# A nanobody against a Sphingobacterium transporter-associated domain

The binder covers a patch of β-strands, with neighbouring loops and helix, that mixes acidic, amide and hydrophobic side chains. This surface belongs to a transporter-associated domain-containing protein from Sphingobacterium sp. dk4302, and the sequence shown may be just one domain of it.

Target: MYFDDVQIRQREDGSYVIDGSYQLDDFIELFKINLTEDDEDEIGNLTTVAGLVFLLLDHIPEEGEQVVYKNLEFEVLDMDGHRIDKLIVNVQNESSDETANID

Starting nanobody: QVQLQESGGGLVQAGGSLRLSCAASGRTSDILRVGWFRQAPGTEREFVAAIWWETGTTYYADSVKGRFTISIDKAKNTVYLQMNSLKPEDTAVYYCAANALIGRYRLKEYWGQGTQVTVSS

Predicted structure:
Amino acid sequence: MYFDDVQIRQREDGSYVIDGSYQLDDFIELFKINLTEDDEDEIGNLTTVAGLVFLLLDHIPEEGEQVVYKNLEFEVLDMDGHRIDKLIVNVQNESSDETANID
Amino acid sequence: QVQLQESGGGLVQAGGSLRLSCAASGRTSDILRVGWFRQAPGTEREFVAAIWWETGTTYYADSVKGRFTISIDKAKNTVYLQMNSLKPEDTAVYYCAANALIGRYRLKEYWGQGTQVTVSS
């Protein structure tokens, strides 16, 4: 059986559409996000990806608002009342201790 | 805060090549990602290609893979779209767009005005 995760789907342009309720720990593992000790202090109590986006925006968003965290861009795709229903995520590739620079 | 200016569009025969430029000005150090999109009359705007400013990581729509190449010249704050093996179905207005920081975490999307590409059969 071929199956995309119902809460996450990759689009043709390489971006992902993600339910706001996607578990933050699973998201961090899936995208291999490197967290420092300070990052854990800041976001360690959050449970969902929407919760992270709310923290970064520090207000109830409108559709189309965008934030960046680490190597990820988030856009609020769909709101259900005051809840983020869906997000668009664009990912920049991450190498270990090296960032590719183009001068 | 960021202004984008496309250039390089025009009329070309099928099988030919064009190079589009997207010159960025203003607070260009805040740009994270630049993309090219296109829209033909009576259709929705569609993704063509994107490049991450820092890493040079690229993405392409399936319809252009192998024919188009996105690149960046950071010294000139300019993103290019090299379009080879052009087909009549590539005819569209091509737009560049940039996602750039406007705060610690917040981004804003900036768009150029578009440049017409017409591919004759």

The structures and binding effects described here, however plausible, are computed rather than measured. Residues are numbered sequentially along each chain, without an antibody numbering scheme. Every substitution is made in the binder, on the running best design.

## The helix and loops around the strands

Do asparagine in place of Tyr59 and tryptophan in place of Tyr105 together favour binding or disfavour it?

Result: They are predicted to favour it, and this variant becomes the running best. In CDR2, Asn59 only grazes the target's Asp13, giving up tyrosine's packing there and on Gly14, and its hydrogen bond to the Val91 backbone. In CDR3, Trp105 keeps the packing on the target's Leu56 and the backbone pairing with Val68. The pose shifts, adding a hydrogen bond from binder Thr57 to the target's Asn93 backbone and a salt bridge from binder Arg104 to target Glu42. Neither substitution can be credited alone.

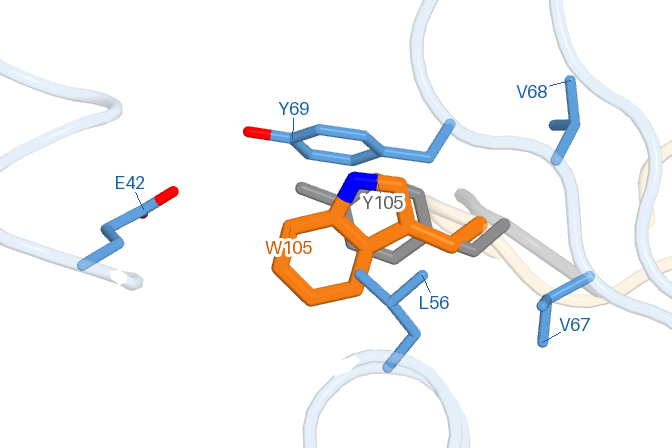
Tryptophan in place of Tyr105 near target Glu42, Leu56 and Val68, with the old side chain gray, the new one orange and target residues blue. Only one of the repeated predictions is pictured each time, with dashes for its possible hydrogen bonds; the text counts only contacts that most of the models share.

With serine in place of Arg106, is binding tighter or looser than in the running best?

Result: Much looser, by prediction. This CDR3 arginine packs on the target's Leu57 and forms a salt bridge with Glu65. Serine lacks both the reach and the charge, which may be why no reliable pose emerges. Arg106 stays.

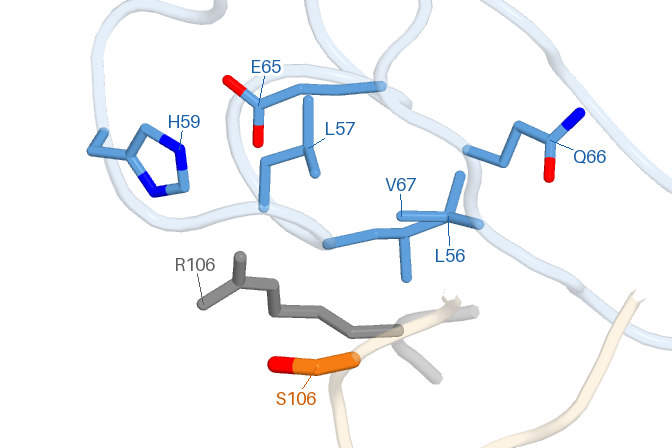
Serine in place of Arg106, laid onto the earlier pose, near target Leu57 and Glu65.

## CDR1 and CDR2 over the strands

Is tryptophan in place of Arg33 a gain, a loss or neutral for binding?

Result: A large predicted loss. From CDR1, Arg33 forms a salt bridge with the target's Glu73 and rests against Asn90. A bulky, uncharged ring probably suits this polar spot poorly, and the model cannot place the variant with confidence. Arginine is kept.

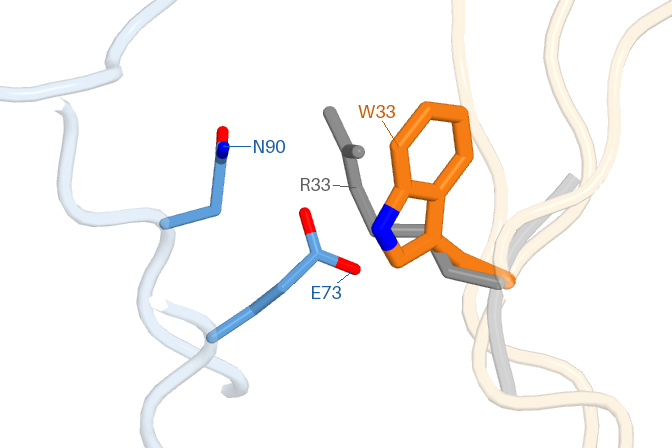
Tryptophan in place of Arg33, laid onto the earlier pose, beside target Glu73 and Asn90.

What does methionine in place of Glu54 do to affinity?

Result: It sharply lowers computed affinity and is dropped. Glu54, in CDR2, merely brushes the target's Gln92, yet the methionine variant has no dependable pose. The contacts do not explain this.

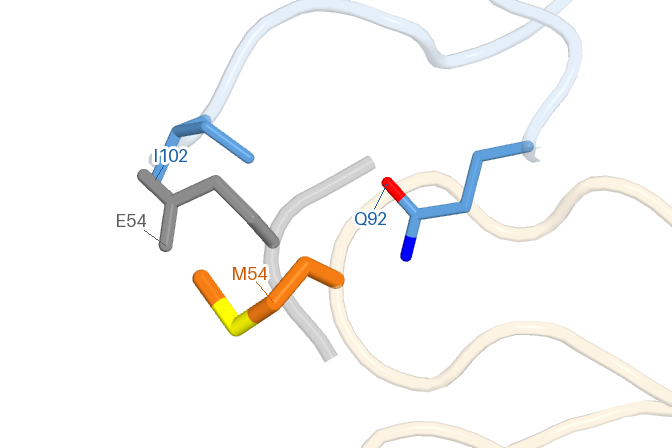
Methionine in place of Glu54, with target Gln92 and Ile102.

What would you expect valine in place of Leu32 to do to binding strength?

Result: Probably strengthen it, so valine joins the running best. Both side chains pack on the target's Val68 from CDR1. With valine, binder Trp52 also reaches target Leu72 and binder Thr57 packs on Gln92, while binder Asn99 stops packing on Glu73. The shorter side chain may let its neighbours settle closer while preserving the hydrophobic contact.

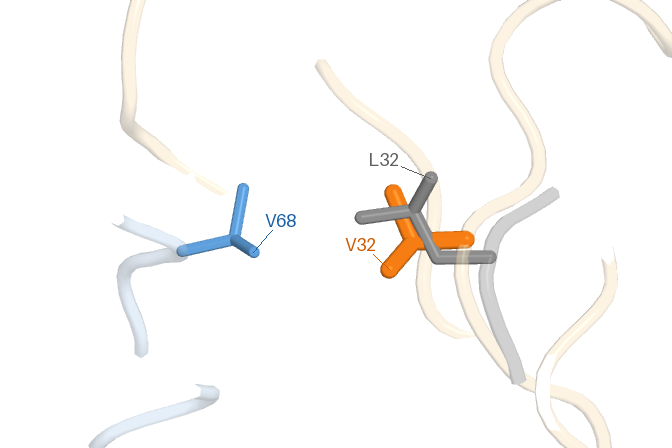
Valine in place of Leu32, beside target Val68.

Does aspartate in place of Thr55 favour binding or disfavour it?

Result: Neither, the prediction suggests, and threonine stays. Both residues pack on and hydrogen-bond to the target's Gln92. The variant loses the bond from its own backbone at this CDR2 position, but binder Glu54 gains one to Gln92, so the changes may offset each other.

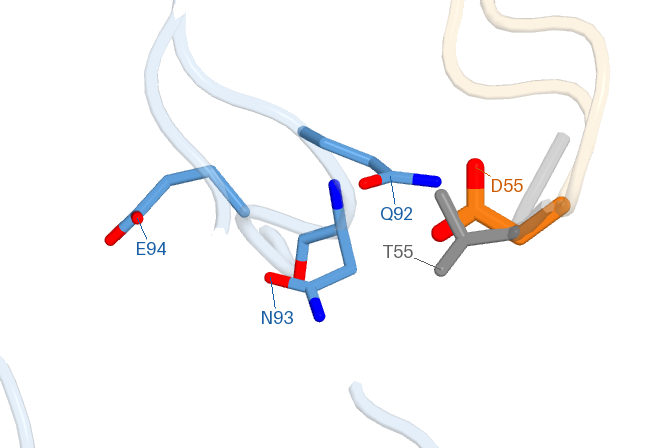
Aspartate in place of Thr55, near target Gln92, Asn93 and Glu94.

## CDR3 along the target's strand

Does phenylalanine in place of Arg106 make binding tighter or looser?

Result: Far looser, the model predicts, with no trustworthy pose. In the running best, Arg106 forms a salt bridge with the target's Glu65, which phenylalanine cannot do. Since both a small polar residue and a large aromatic one fare badly, bulk alone seems insufficient here. Arg106 remains.

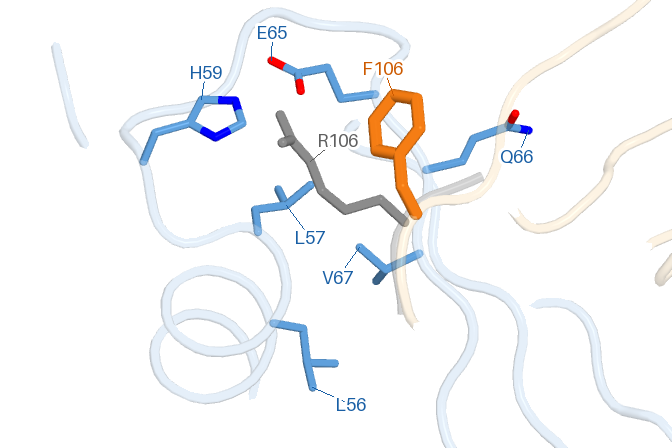
Phenylalanine in place of Arg106, laid onto the earlier pose, near target Leu57 and Glu65.

Would you label arginine in place of Glu109 a gain, a loss or neutral?

Result: A predicted gain, carried into the running best. Either residue at this CDR3 position makes only glancing contact with the target's Gln66, so the contacts offer no explanation. The target is rich in acidic residues, and reversing a negative charge may help at longer range.

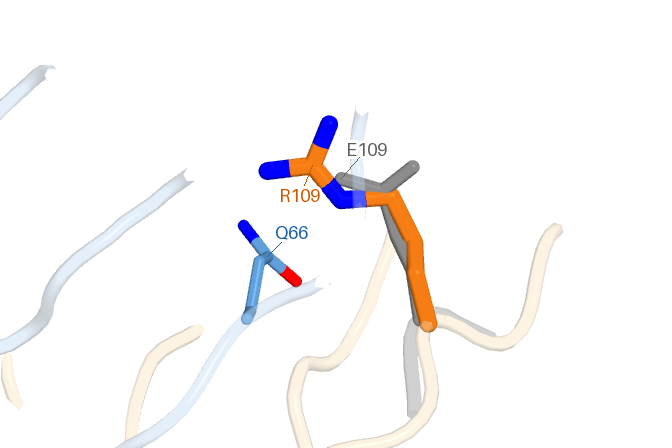
Arginine in place of Glu109, near target Gln66.

What do lysine in place of Arg106 and proline in place of Leu107 do to affinity?

Result: They greatly lower predicted affinity, and neither is kept. Here Arg106 packs on the target's Leu57, with no salt bridge in this model. Leu107 pairs backbone to backbone with the target's Gln66 and packs on Gln66, Val67, Val68 and Glu73. The variant has no convincing pose. Proline lacks a backbone NH and could disrupt the pairing, but its effect cannot be separated from lysine's.

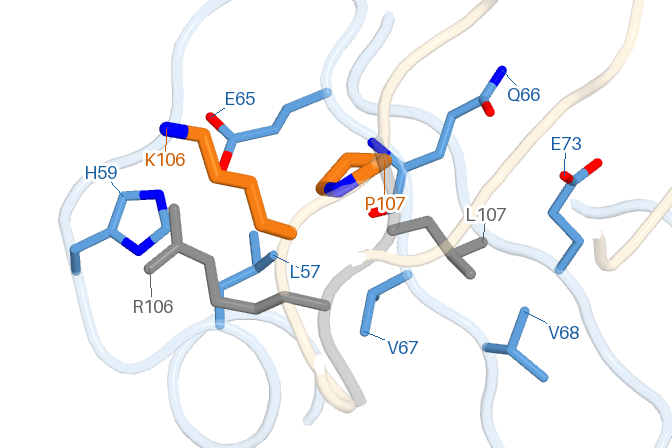
Lysine in place of Arg106 and proline in place of Leu107, with target Leu57, Gln66, Val67 and Val68.

What would you expect from valine in place of Trp105 together with leucine in place of Arg106?

Result: Much weaker predicted binding, so the running best stands. Leu106 still packs on the target's Leu57. Val105 keeps the Leu56 contact and the backbone pairing with Val68, but packs on Val68 where tryptophan reached Tyr69. Binder Val32 and Trp52 both lose target Val68, and new hydrogen bonds from binder Trp52 to the Val91 backbone and from the Thr55 backbone to Gln92 apparently do not compensate. Either substitution could be responsible.

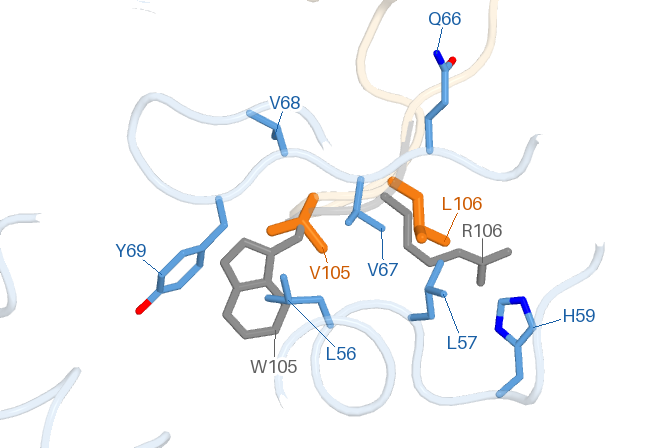
Valine in place of Trp105 and leucine in place of Arg106, near target Leu56, Leu57, Val68 and Tyr69.

Does methionine in place of Trp105 favour binding or disfavour it?

Result: It strongly disfavours predicted binding, and tryptophan stays. Methionine retains the packing on the target's Leu56 and Tyr69 and the backbone pairing with Val68. However, binder Val32 and Trp52 again lose Val68. The broad, rigid ring may hold the binder so that its other loops reach that residue.

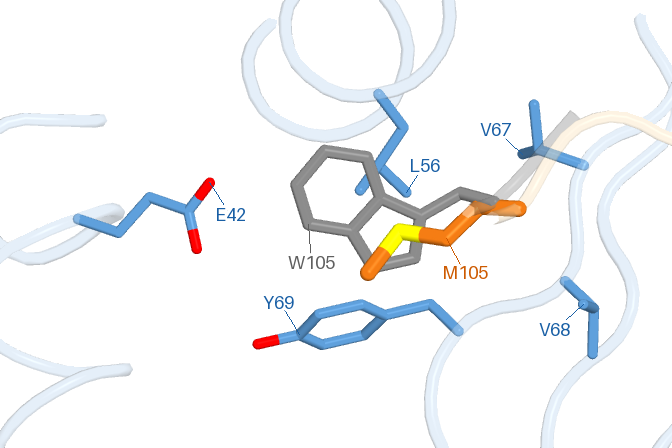
Methionine in place of Trp105, near target Leu56, Val68 and Tyr69.

## Around the target's Glu73 and Val68

Is binding tighter or looser with lysine in place of Asn99?

Result: Much looser in the prediction, and no credible pose is found. Asn99, in CDR3, hydrogen-bonds to the target's Glu73. Lysine might seem a natural partner for an acid, but it may be too long for a site where binder Arg33 already supplies positive charge. Asparagine is retained.

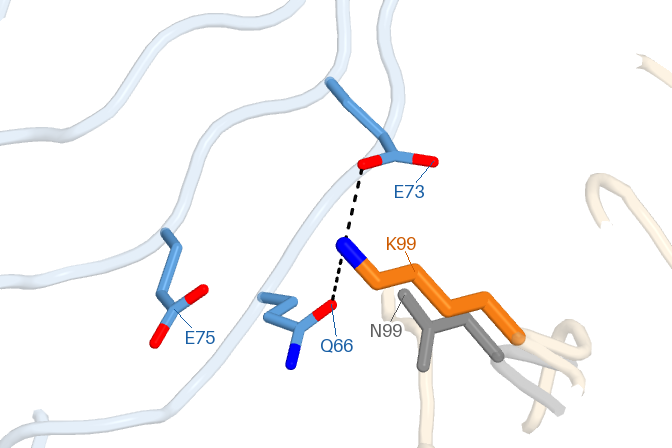
Lysine in place of Asn99, with target Gln66, Glu73 and Glu75.

Are lysine in place of Arg33 and glycine in place of Asn99 together a gain, a loss or neutral?

Result: A large computed loss, and both are set aside. Lys33 keeps the salt bridge with the target's Glu73 but loses arginine's hydrogen bond and packing with Asn90. Gly99 makes no lasting contact. Binder Val32 leaves target Val68, while binder Asn59 and Lys65 lose hydrogen bonds to the target backbone at Asp13 and Glu12. In exchange, binder Thr57 packs on target Asn93, and Arg109 bonds to Gln66 and forms a salt bridge with Glu75. Keeping the charge pair at Glu73 seems insufficient, though the two substitutions cannot be judged separately.

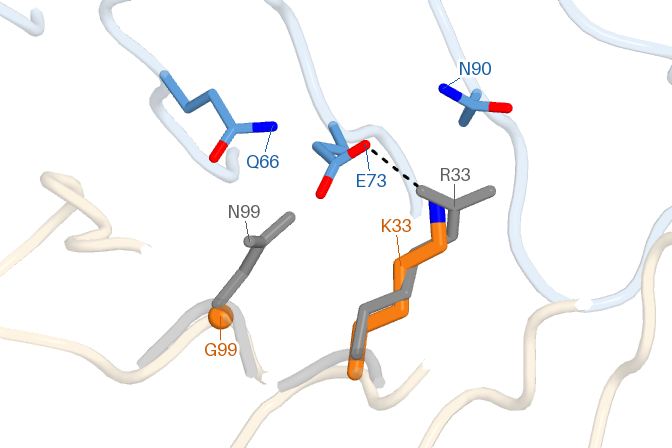
Lysine in place of Arg33 and glycine in place of Asn99, near target Gln66, Glu73 and Asn90.

What does tyrosine in place of Asn99 do to affinity?

Result: Modelled affinity falls steeply, and Asn99 stays. Its hydrogen bond to the target's Glu73 gives way to a variant with no reliable pose. Tyrosine can also donate a hydrogen bond but, like lysine, may be too large here.

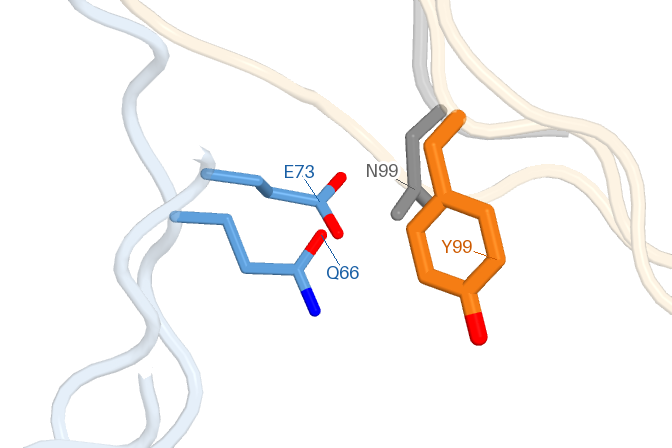
Tyrosine in place of Asn99, beside target Gln66 and Glu73.

What would you expect tryptophan in place of Val32 and valine in place of Trp105 to do to binding?

Result: Probably weaken it greatly, so neither is adopted. Trp32 still packs on the target's Val68. Val105 keeps its backbone pairing but packs on Val67, losing Leu56 and Tyr69. Binder Trp52 loses target Val68 and Leu72, and binder Arg33 loses its hydrogen bond to Asn90. Where the bulk sits seems to matter, although neither substitution is isolated.

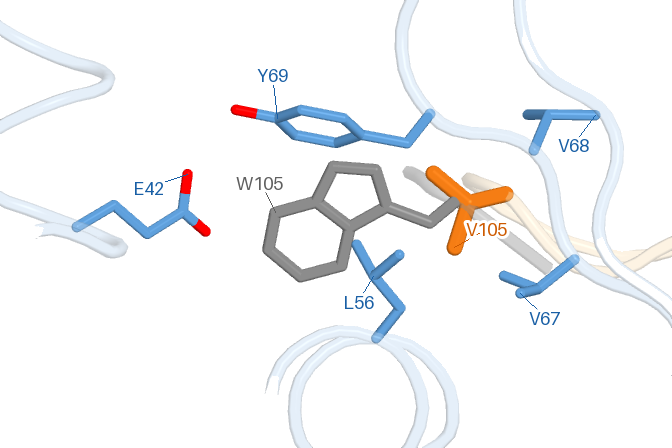
Valine in place of Trp105, near target Leu56, Val67, Val68 and Tyr69.

Does phenylalanine in place of Trp52 favour binding or disfavour it?

Result: Neither, as far as the prediction shows, and tryptophan stays. The smaller CDR2 ring loses the target's Val68 and Leu72 but still covers Glu73, Asn90, Val91 and Gln92. That shared footprint may be what counts, and losing this one Val68 contact appears tolerable.

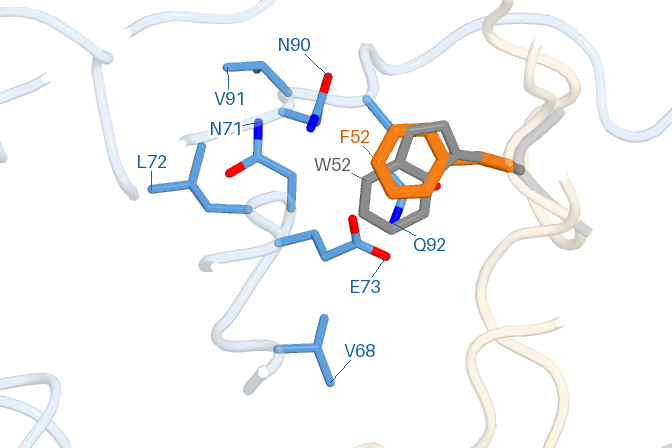
Phenylalanine in place of Trp52, with target Val68, Leu72, Glu73 and Asn90 to Gln92.

With tyrosine in place of Arg33, is binding tighter or looser?

Result: Far looser by prediction, so arginine remains. Tyrosine packs on the target's Glu73 but loses the salt bridge and all contact with Asn90. Binder Trp52 loses target Asn90 and Val91, and binder Asn59 its bond to the Asp13 backbone. Binder Thr57 gains packing on target Asn93, and Asn99 a hydrogen bond to Gln66. As with tryptophan, a ring seems unable to replace arginine's charged, hydrogen-bonding tip.

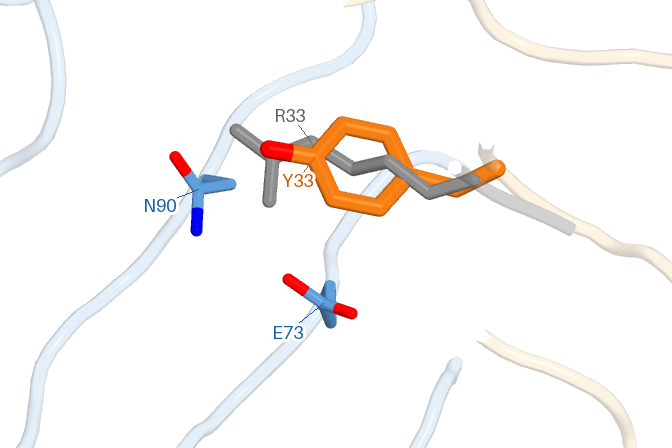
Tyrosine in place of Arg33, beside target Glu73 and Asn90.

## The whole interface

The best design overall carries valine in place of Leu32, asparagine in place of Tyr59, tryptophan in place of Tyr105 and arginine in place of Glu109. It is predicted to bind far better than the starting nanobody, with a confidently modelled interface.

Final nanobody: QVQLQESGGGLVQAGGSLRLSCAASGRTSDIVRVGWFRQAPGTEREFVAAIWWETGTTNYADSVKGRFTISIDKAKNTVYLQMNSLKPEDTAVYYCAANALIGRWRLKRYWGQGTQVTVSS

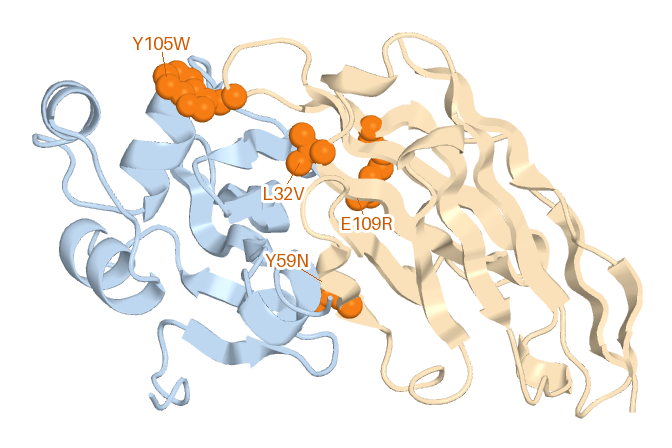
The final complex, with the target pale blue, the binder pale orange and side chains that differ from the start as orange spheres.

## What this target wants

The predictions favour a precise polar fit at the target's Glu73 and Asn90: arginine at binder position 33, engaging both, and a compact asparagine at 99, bonding to Glu73.

Along the target's Gln66 to Val68, they favour backbone pairing from binder positions 105 and 107, with tryptophan at 105 against Leu56 and Tyr69, and leucine retained at 107. Arginine is preferred at 106, beside target Leu57, although its salt bridge to Glu65 comes and goes. Valine at binder position 32 suits the target's Val68, and either tryptophan or phenylalanine at 52 covers Asn90 to Gln92.

Towards the edges, the predictions accept threonine or aspartate at binder position 55 and prefer arginine to glutamate at 109. Binder Asn59, which bonds to the target's Asp13 backbone in the final model, is supported only in combination with Trp105.

The choices to avoid, by prediction, are aromatic rings at binder position 33, long or bulky residues at 99, serine or phenylalanine at 106, and methionine at 54 or 105. Valine at 105 and proline at 107 are also suspect, though each appears only alongside another substitution.